# Stepwise changes to a minibinder against a CHC2-type zinc finger protein

The target is a zinc finger CHC2-type domain-containing protein from Bacteroidota, possibly a single domain of it.

Target sequence: MPENLNLVEIASKHVLLQQSRKALKARCPFHKDDTTSLMITPQNNFFKCFGCGAEGGPIEFLMRIENKSRTEIVNGLAKQGFPL

Starting minibinder: MDPEALRLILRLKREIRELAKEIEDERSQARVAAEVIRMFDETMRLYKEAERKRDFRKARGYRRMLRIFNRLMNAYYDDPPKETVRKMFEILN

Computed backbone of the complex, before any changes:
């Protein structure tokens, strides 16, 4: 997993992040979410949705938001110059 | 109520009650939150399995539990320790 990817930066381009006391929160983009079920812990570079169970790091977020395989995401990042 | 769902809720109530008796600190609440996460993950697995088997009665019960866990985790992330414990008891009752 590329260590230079920042989940907060990536997610902020797709969802409106709200600061909470212990995390960043958003309406989940991966299911019909009527609340703010998506939690991002910046210190762990990790997200988890308590509505649908989606979770992971930046690669997993990109896979879901772009509807692409891990290979497709990694190949796309390589073309953009991100270290693999 | 589905017997597995009831067992998980009763276990969670016991754990929250035990941790809340003497300590309302962030470390104790992080342990409760970790347990809620573990129960969420197990319940999500059971929910998906019930849907695959077209057992919609079980799936509905597990989804209710997932909503409870969602509310507990929101309280944990949003609130200071004392308020978190109070809200968790309200959610579970």
């Amino acid at each position: 997993m590329p260590e230079n990817l920042n989940l907060v930066e990536i997610a902020s381009k797709h969802v409106l992040l709200q600061q909470s006391r212990k995390a960043l929160k958003a309406r989940c983009p991966f299911h019909k979410d009527d609340t703010t079920s998506l939690m991002i812990t910046p210190q762990n570079n990790f997200f988890k949705c308590f509505g649908c169970g989606a979770e992971g790091g930046p690669i997993e977020f990109l896979m879901r938001i772009e509807n692409k395989s891990r290979t497709e995401i990694v190949n796309g990042l390589a073309k953009q110059g991100f270290p693999l | 109520m589905d017997p597995e769902a009831l067992r998980l809720i009763l276990r969670l109530k016991r754990e929250i009650r035990e941790l809340a008796k003497e300590i309302e600190d962030e470390r104790s609440q992080a342990r409760v939150a970790a347990e809620v996460i573990r129960m969420f993950d197990e319940t999500m697995r059971l929910y998906k399995e019930a849907e695959r088997k077209r057992d919609f009665r079980k799936a509905r019960g597990y989804r209710r539990m997932l909503r409870i866990f969602n509310r507990l985790m929101n309280a944990y992330y949003d609130d200071p320790p004392k308020e978190t414990v109070r809200k968790m008891f309200e959610i579970l009752n």

All structures and effects on binding described here are computed, so they are plausible estimates and not measurements.

## Step 1: P81K

Predicted binding after P81K is worse than that of the reference, which for now is the starting design. Pro81, in the binder's fourth helix, only grazes the target's Arg21, and the lysine finds no lasting partner. A positive charge near an arginine may be unfavorable, or the proline may help shape this end of the helix. The binder keeps Pro81.

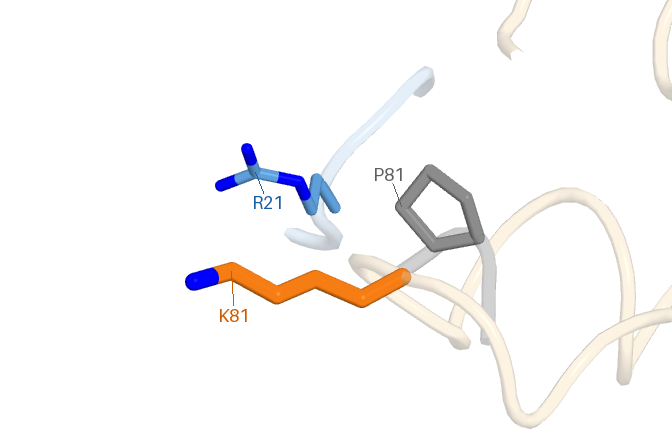
P81K beside the target's Arg21, with the old side chain in gray, the new one in orange and target residues in blue. These views use one predicted model apiece and draw its polar contacts as dashes; the discussion ignores those that don't recur across predictions.

## Step 2: Y76E

Introducing Y76E is expected to lower binding sharply. Tyr76, in the binder's third helix, lies against the target's Lys22 and hydrogen-bonds to it through its own backbone. With glutamate, the complex cannot be placed reliably. Although an acid looks like a natural partner for lysine, the broad aromatic ring probably supplies packing that a charge cannot replace. The change is dropped.

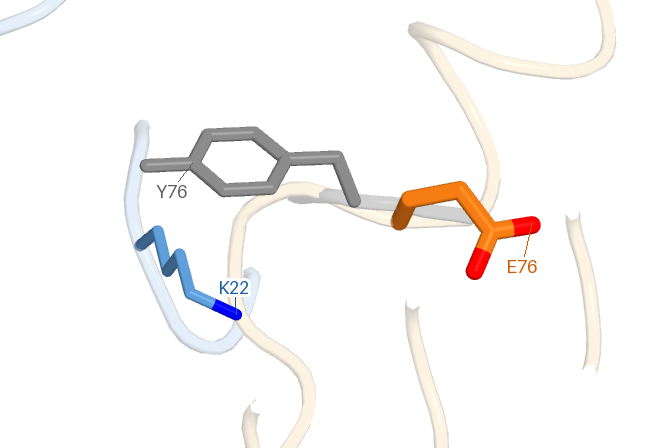
Y76E laid onto the earlier design's pose, with the target's Lys22.

## Step 3: Y77D

For Y77D, the predicted consequence for complex formation is a large loss. The binder's Tyr77 uses its backbone to hydrogen-bond with the target's Ser20 and with the backbone of Arg21 and Lys22, while also resting against Lys22, Ala23 and Met39.

Aspartate retains only the bond to Arg21 and the contact with Met39. The binder's neighboring Tyr76 and Asp79 also lose their backbone bonds to the target's Lys22. This suggests that the ring holds a whole stretch of backbone in position against the target loop. Tyr77 stays.

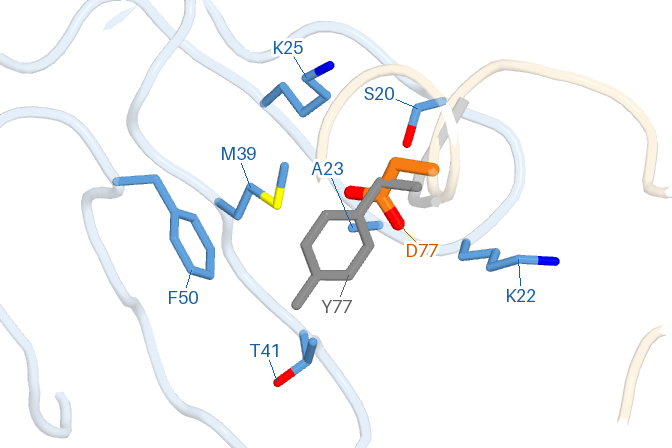
Y77D among target residues including Ser20, Lys22, Ala23 and Met39.

## Step 4: F40I

The F40I variant is predicted to bind far less strongly. Phe40 projects from the binder's second helix onto the target's Lys48, Phe50 and Gly53. Isoleucine leaves the modelled arrangement uncertain. It is still hydrophobic, but its shorter, branched side chain probably cannot cover this patch as a flat ring does. The reference is unchanged.

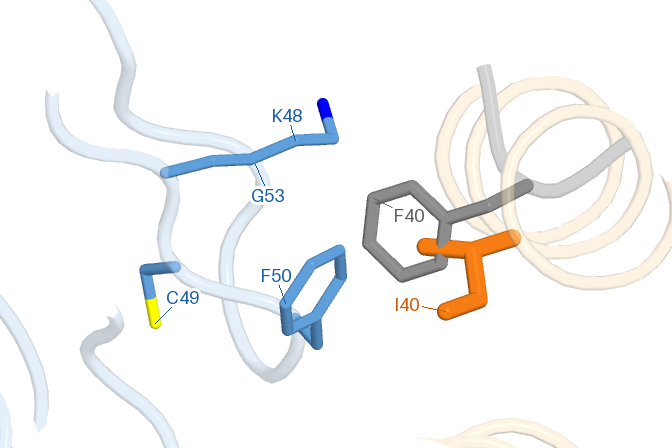
F40I with the target's Lys48, Cys49, Phe50 and Gly53.

## Step 5: P80W

With P80W in place, the modelled binder engages the target much worse than the reference does. Pro80 sits in the loop after the binder's third helix and leans on the target's Arg21. The tryptophan variant has no dependable docking position. Tryptophan can stack well on arginine, but it may be too bulky for this loop, so it is not carried forward.

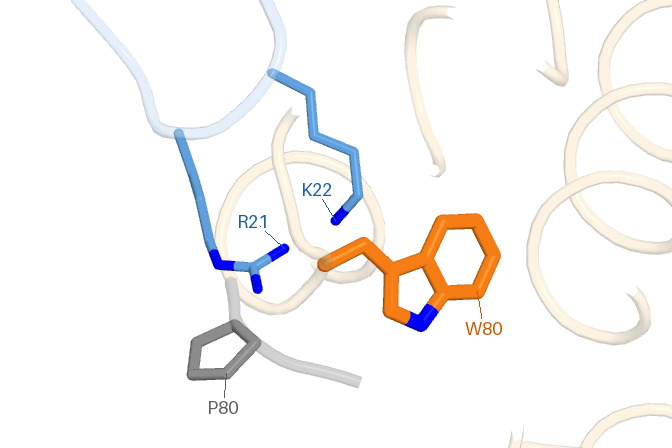
P80W laid onto the earlier design's pose, near the target's Arg21 and Lys22.

## Step 6: D41H

Computed binding after D41H is far below that of the reference. Asp41, in the binder's second helix, forms a salt bridge with the target's Lys48 but also lies near the similarly charged Glu55. Histidine removes that repulsion and still hydrogen-bonds to Lys48. Because it is mostly neutral, however, it gives up the charge pairing, which appears to matter more. Asp41 is retained.

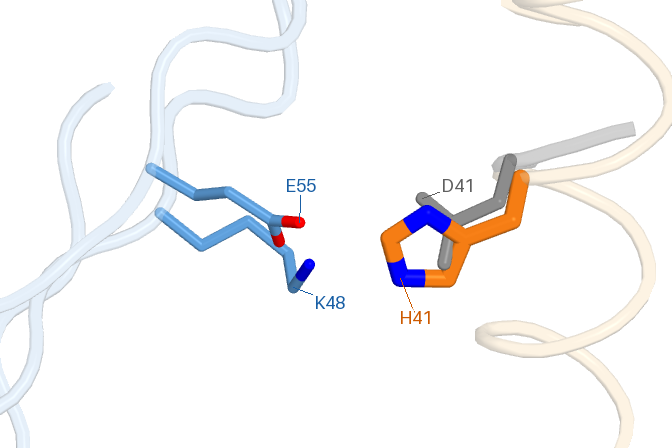
D41H with the target's Lys48 and Glu55.

## Step 7: F40M

Introducing F40M lowers predicted binding by a wide margin. The binder again gives up the ring that covers the target's Lys48, Phe50 and Gly53, and no trustworthy complex emerges. Methionine is longer and more flexible than isoleucine, so reach alone seems insufficient here. The change is set aside.

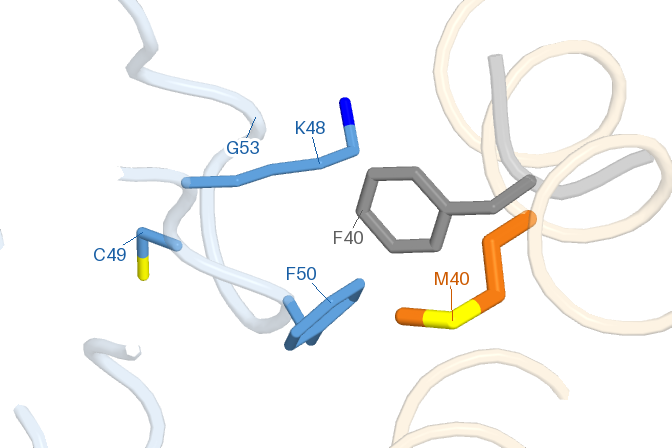
F40M with the target's Lys48, Cys49, Phe50 and Gly53.

## Step 8: Y77K

Y77K brings a large expected loss in complex formation. The binder's Tyr77 nestles against the target's Lys22, Ala23 and Met39, whereas the lysine variant cannot be positioned with confidence. Positive charge may be unwelcome beside this basic loop, but negative charge also fared badly. The simpler inference is that both variants miss the aromatic ring. The tyrosine remains.

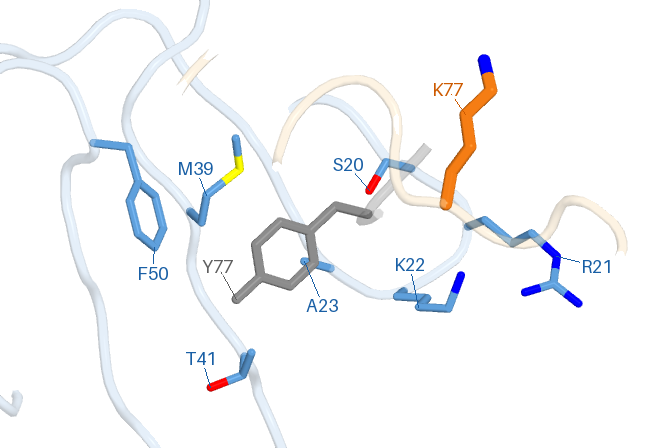
Y77K laid onto the earlier design's pose, with target residues including Arg21, Lys22, Ala23 and Met39.

## Step 9: N70Q

The N70Q variant is predicted to bind about as strongly as the reference. Asn70, in the binder's third helix, hydrogen-bonds to the target's Ser37 and to the backbone of Phe50, and also presses against Phe50. The longer glutamine keeps the Ser37 bond and the packing but misses the backbone bond.

Elsewhere, the binder's Glu26 loses its salt bridge to the target's Arg21, and the binder's Asn74 loses its hydrogen bond to the target's Lys25. These polar links seem to contribute little in this setting. With no clear gain, Asn70 stays.

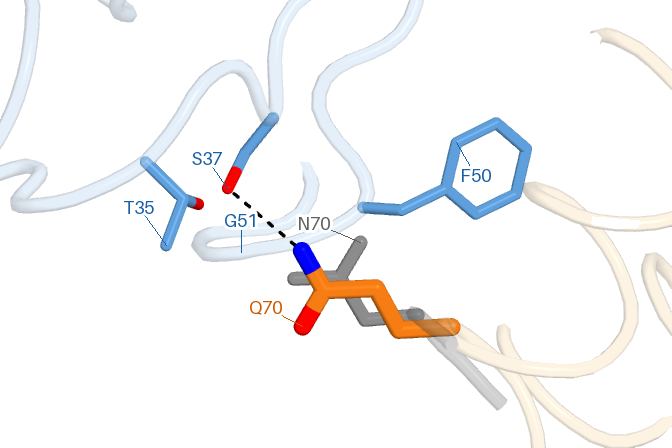
N70Q with the target's Thr35, Ser37, Phe50 and Gly51.

## Step 10: N74H

With N74H in place, the target is predicted to be engaged better than by the reference. Asn74, a helical turn beyond the binder's Asn70, hydrogen-bonds to the target's Lys25. Histidine instead bonds to the backbone of the target's Thr36 and rests on Met39. Its ring offers both polar nitrogens and a flat face, which probably suits this meeting point of a loop and a nonpolar side chain.

The binder's Asp78 also gains a hydrogen bond to the target's Ser20, while the salt bridge from the binder's Glu26 to the target's Arg21 disappears. The N74H design becomes the reference.

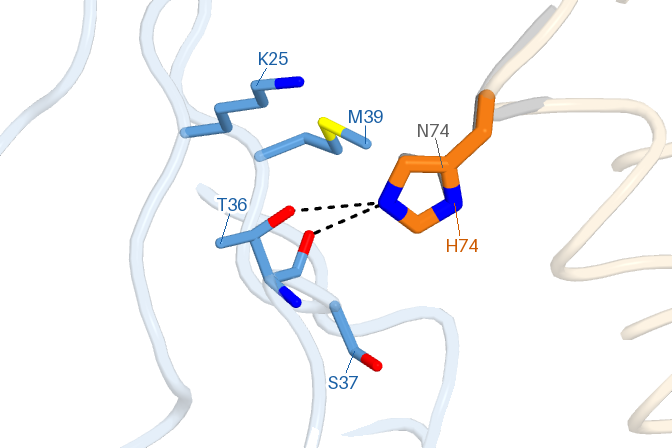
N74H with the target's Lys25, Thr36, Ser37 and Met39.

## Step 11: F40N

Binding after F40N is computed to be much worse than that of the new reference. Where the binder's phenylalanine spans the target's Lys48, Phe50 and Gly53, asparagine touches only Phe50. The new bond from the binder's Asp78 to the target's Ser20 is lost too. A small polar amide seems a poor cover for this patch, and Phe40 is kept.

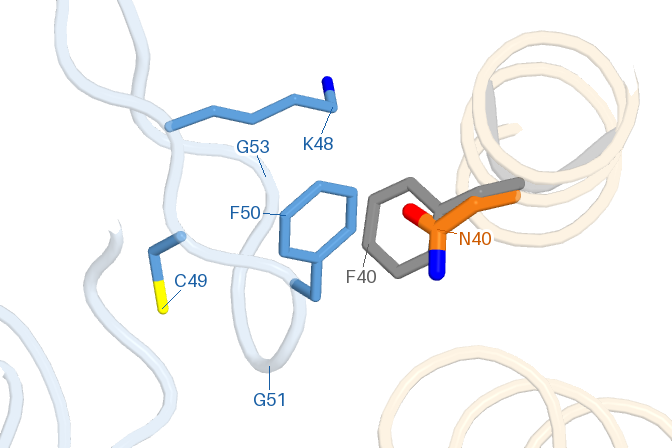
F40N with target residues including Lys48, Phe50 and Gly53.

## Step 12: P80G

Introducing P80G is expected to leave binding roughly intact. Glycine only brushes the target's Arg21, which proline packs against, and the binder's Asp78 lets go of the target's Ser20. Set beside P80W, this suggests that the loop tolerates a smaller residue much better than a bulky one, and that proline's contact is dispensable. The reference keeps Pro80.

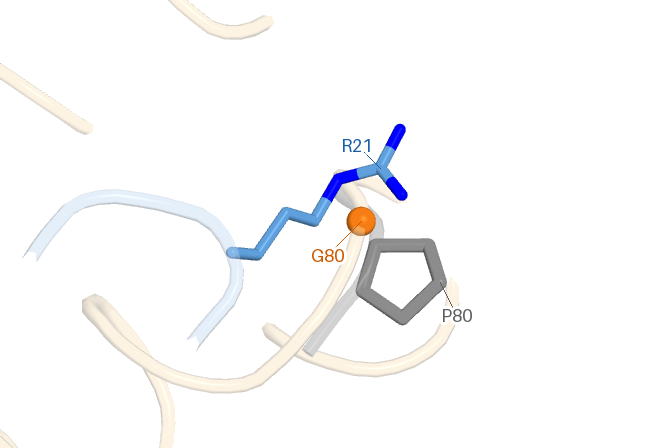
P80G beside the target's Arg21.

## Step 13: D79E

For D79E, the prediction shows little difference in complex formation. In the current reference, the binder's loop residue Asp79 is only loosely in touch with the target's Arg21 and Lys22. Glutamate hydrogen-bonds to Lys22, but through its backbone. The charge is the same and the longer side chain forms no salt bridge, which may explain the even result. The change is not adopted.

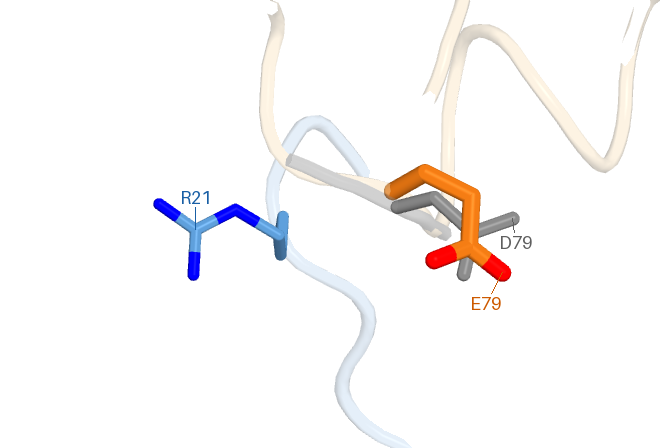
D79E near the target's Arg21.

## Step 14: F40L

The F40L variant is expected to bind much less strongly. Leucine keeps the contact with the target's Phe50 but loses Lys48 and Gly53, and the binder's Ile37 comes off Phe50. The binder's Asp41 is no longer close to the target's Glu55, yet any relief from repulsion does not compensate. Like the other replacements here, leucine lacks the broad, flat ring that this site appears to need. Phe40 stays.

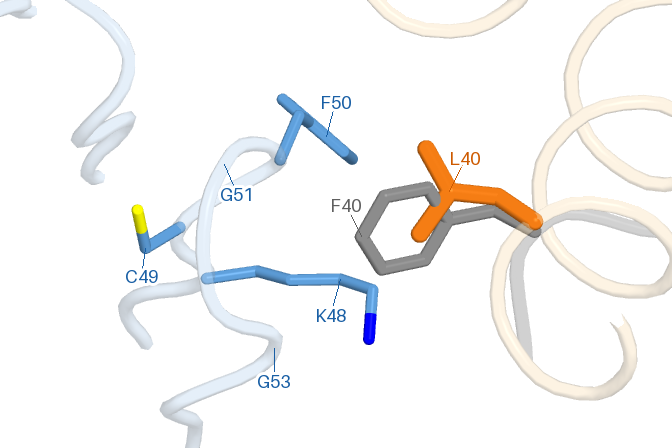
F40L with target residues including Lys48, Phe50 and Gly53.

## Step 15: V85A

With V85A in place, predicted engagement of the target is better than with the reference. Position 85 lies in the binder's fourth helix, and neither valine nor alanine makes sustained contact with the target. Elsewhere, the binder's Gln29 gains a hydrogen bond to the target's Lys22, and the binder's Asn70 stops packing against the target's Phe50.

The contacts do not readily explain the gain, though a smaller side chain might let the helices settle differently. The design carrying N74H/V85A becomes the reference.

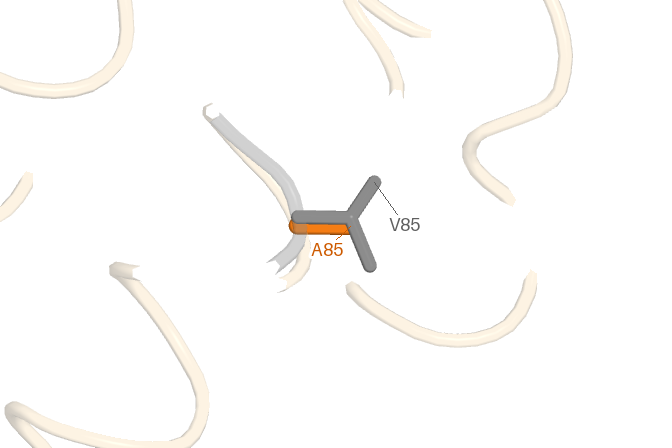
V85A, with no target residue close enough to be drawn.

## Step 16: Q29E

Predicted binding after Q29E is on par with that of the reference. In the binder's second helix, glutamate turns Gln29's hydrogen bond to the target's Lys22 into a salt bridge, while the binder's Asp78 loses its bond to the target's Ser20. These effects may cancel, or competition from water may weaken the new ion pair. Gln29 is retained.

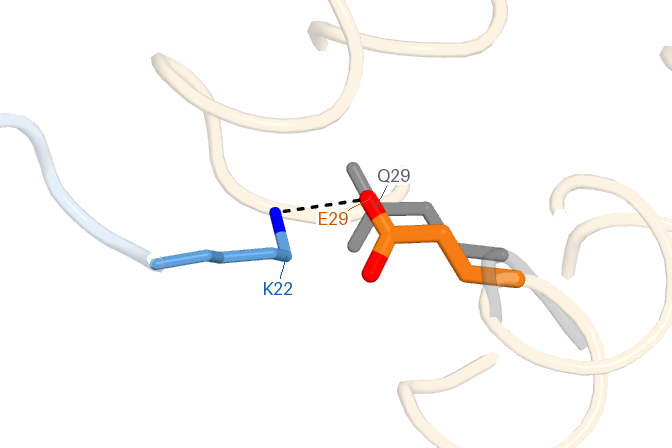
Q29E beside the target's Lys22.

## The resulting design

The best design overall carries N74H/V85A. It is predicted to bind far better than the starting design, with a confidently modelled interface.

Final sequence: MDPEALRLILRLKREIRELAKEIEDERSQARVAAEVIRMFDETMRLYKEAERKRDFRKARGYRRMLRIFNRLMHAYYDDPPKETARKMFEILN

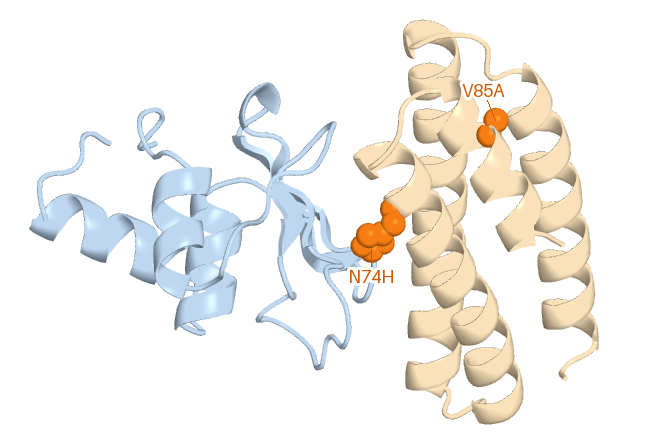
The whole final complex, with the target in pale blue, the binder in pale orange and the side chains that differ from the start as orange spheres.

## What this target wants from a binder

The predictions favor aromatic anchors on two target surfaces. On one, the binder's Phe40 covers the target's Lys48, Phe50 and Gly53, supported by the binder's Ile37, Met44 and Met73, which were not varied. On the other, the binder's Tyr76 and Tyr77 lie against the target's Lys22, with Tyr77 reaching Ala23 and Met39 and its backbone bonding to the target loop from Ser20 to Lys22.

Around these anchors, the predictions favor an acid at binder position 41 facing the target's Lys48, and histidine at 74 meeting the target's Thr36 and Met39. Either amide serves at binder position 70, opposite the target's Ser37. Away from the interface, alanine is preferred to valine at 85, for reasons that remain unclear.

There is some latitude at the binder's edges: glutamine or glutamate at 29, either acid at 79, and proline or glycine at 80. The predictions argue against nonaromatic residues at 40, charges in place of either tyrosine, histidine at 41, tryptophan at 80 and, less strongly, lysine at 81.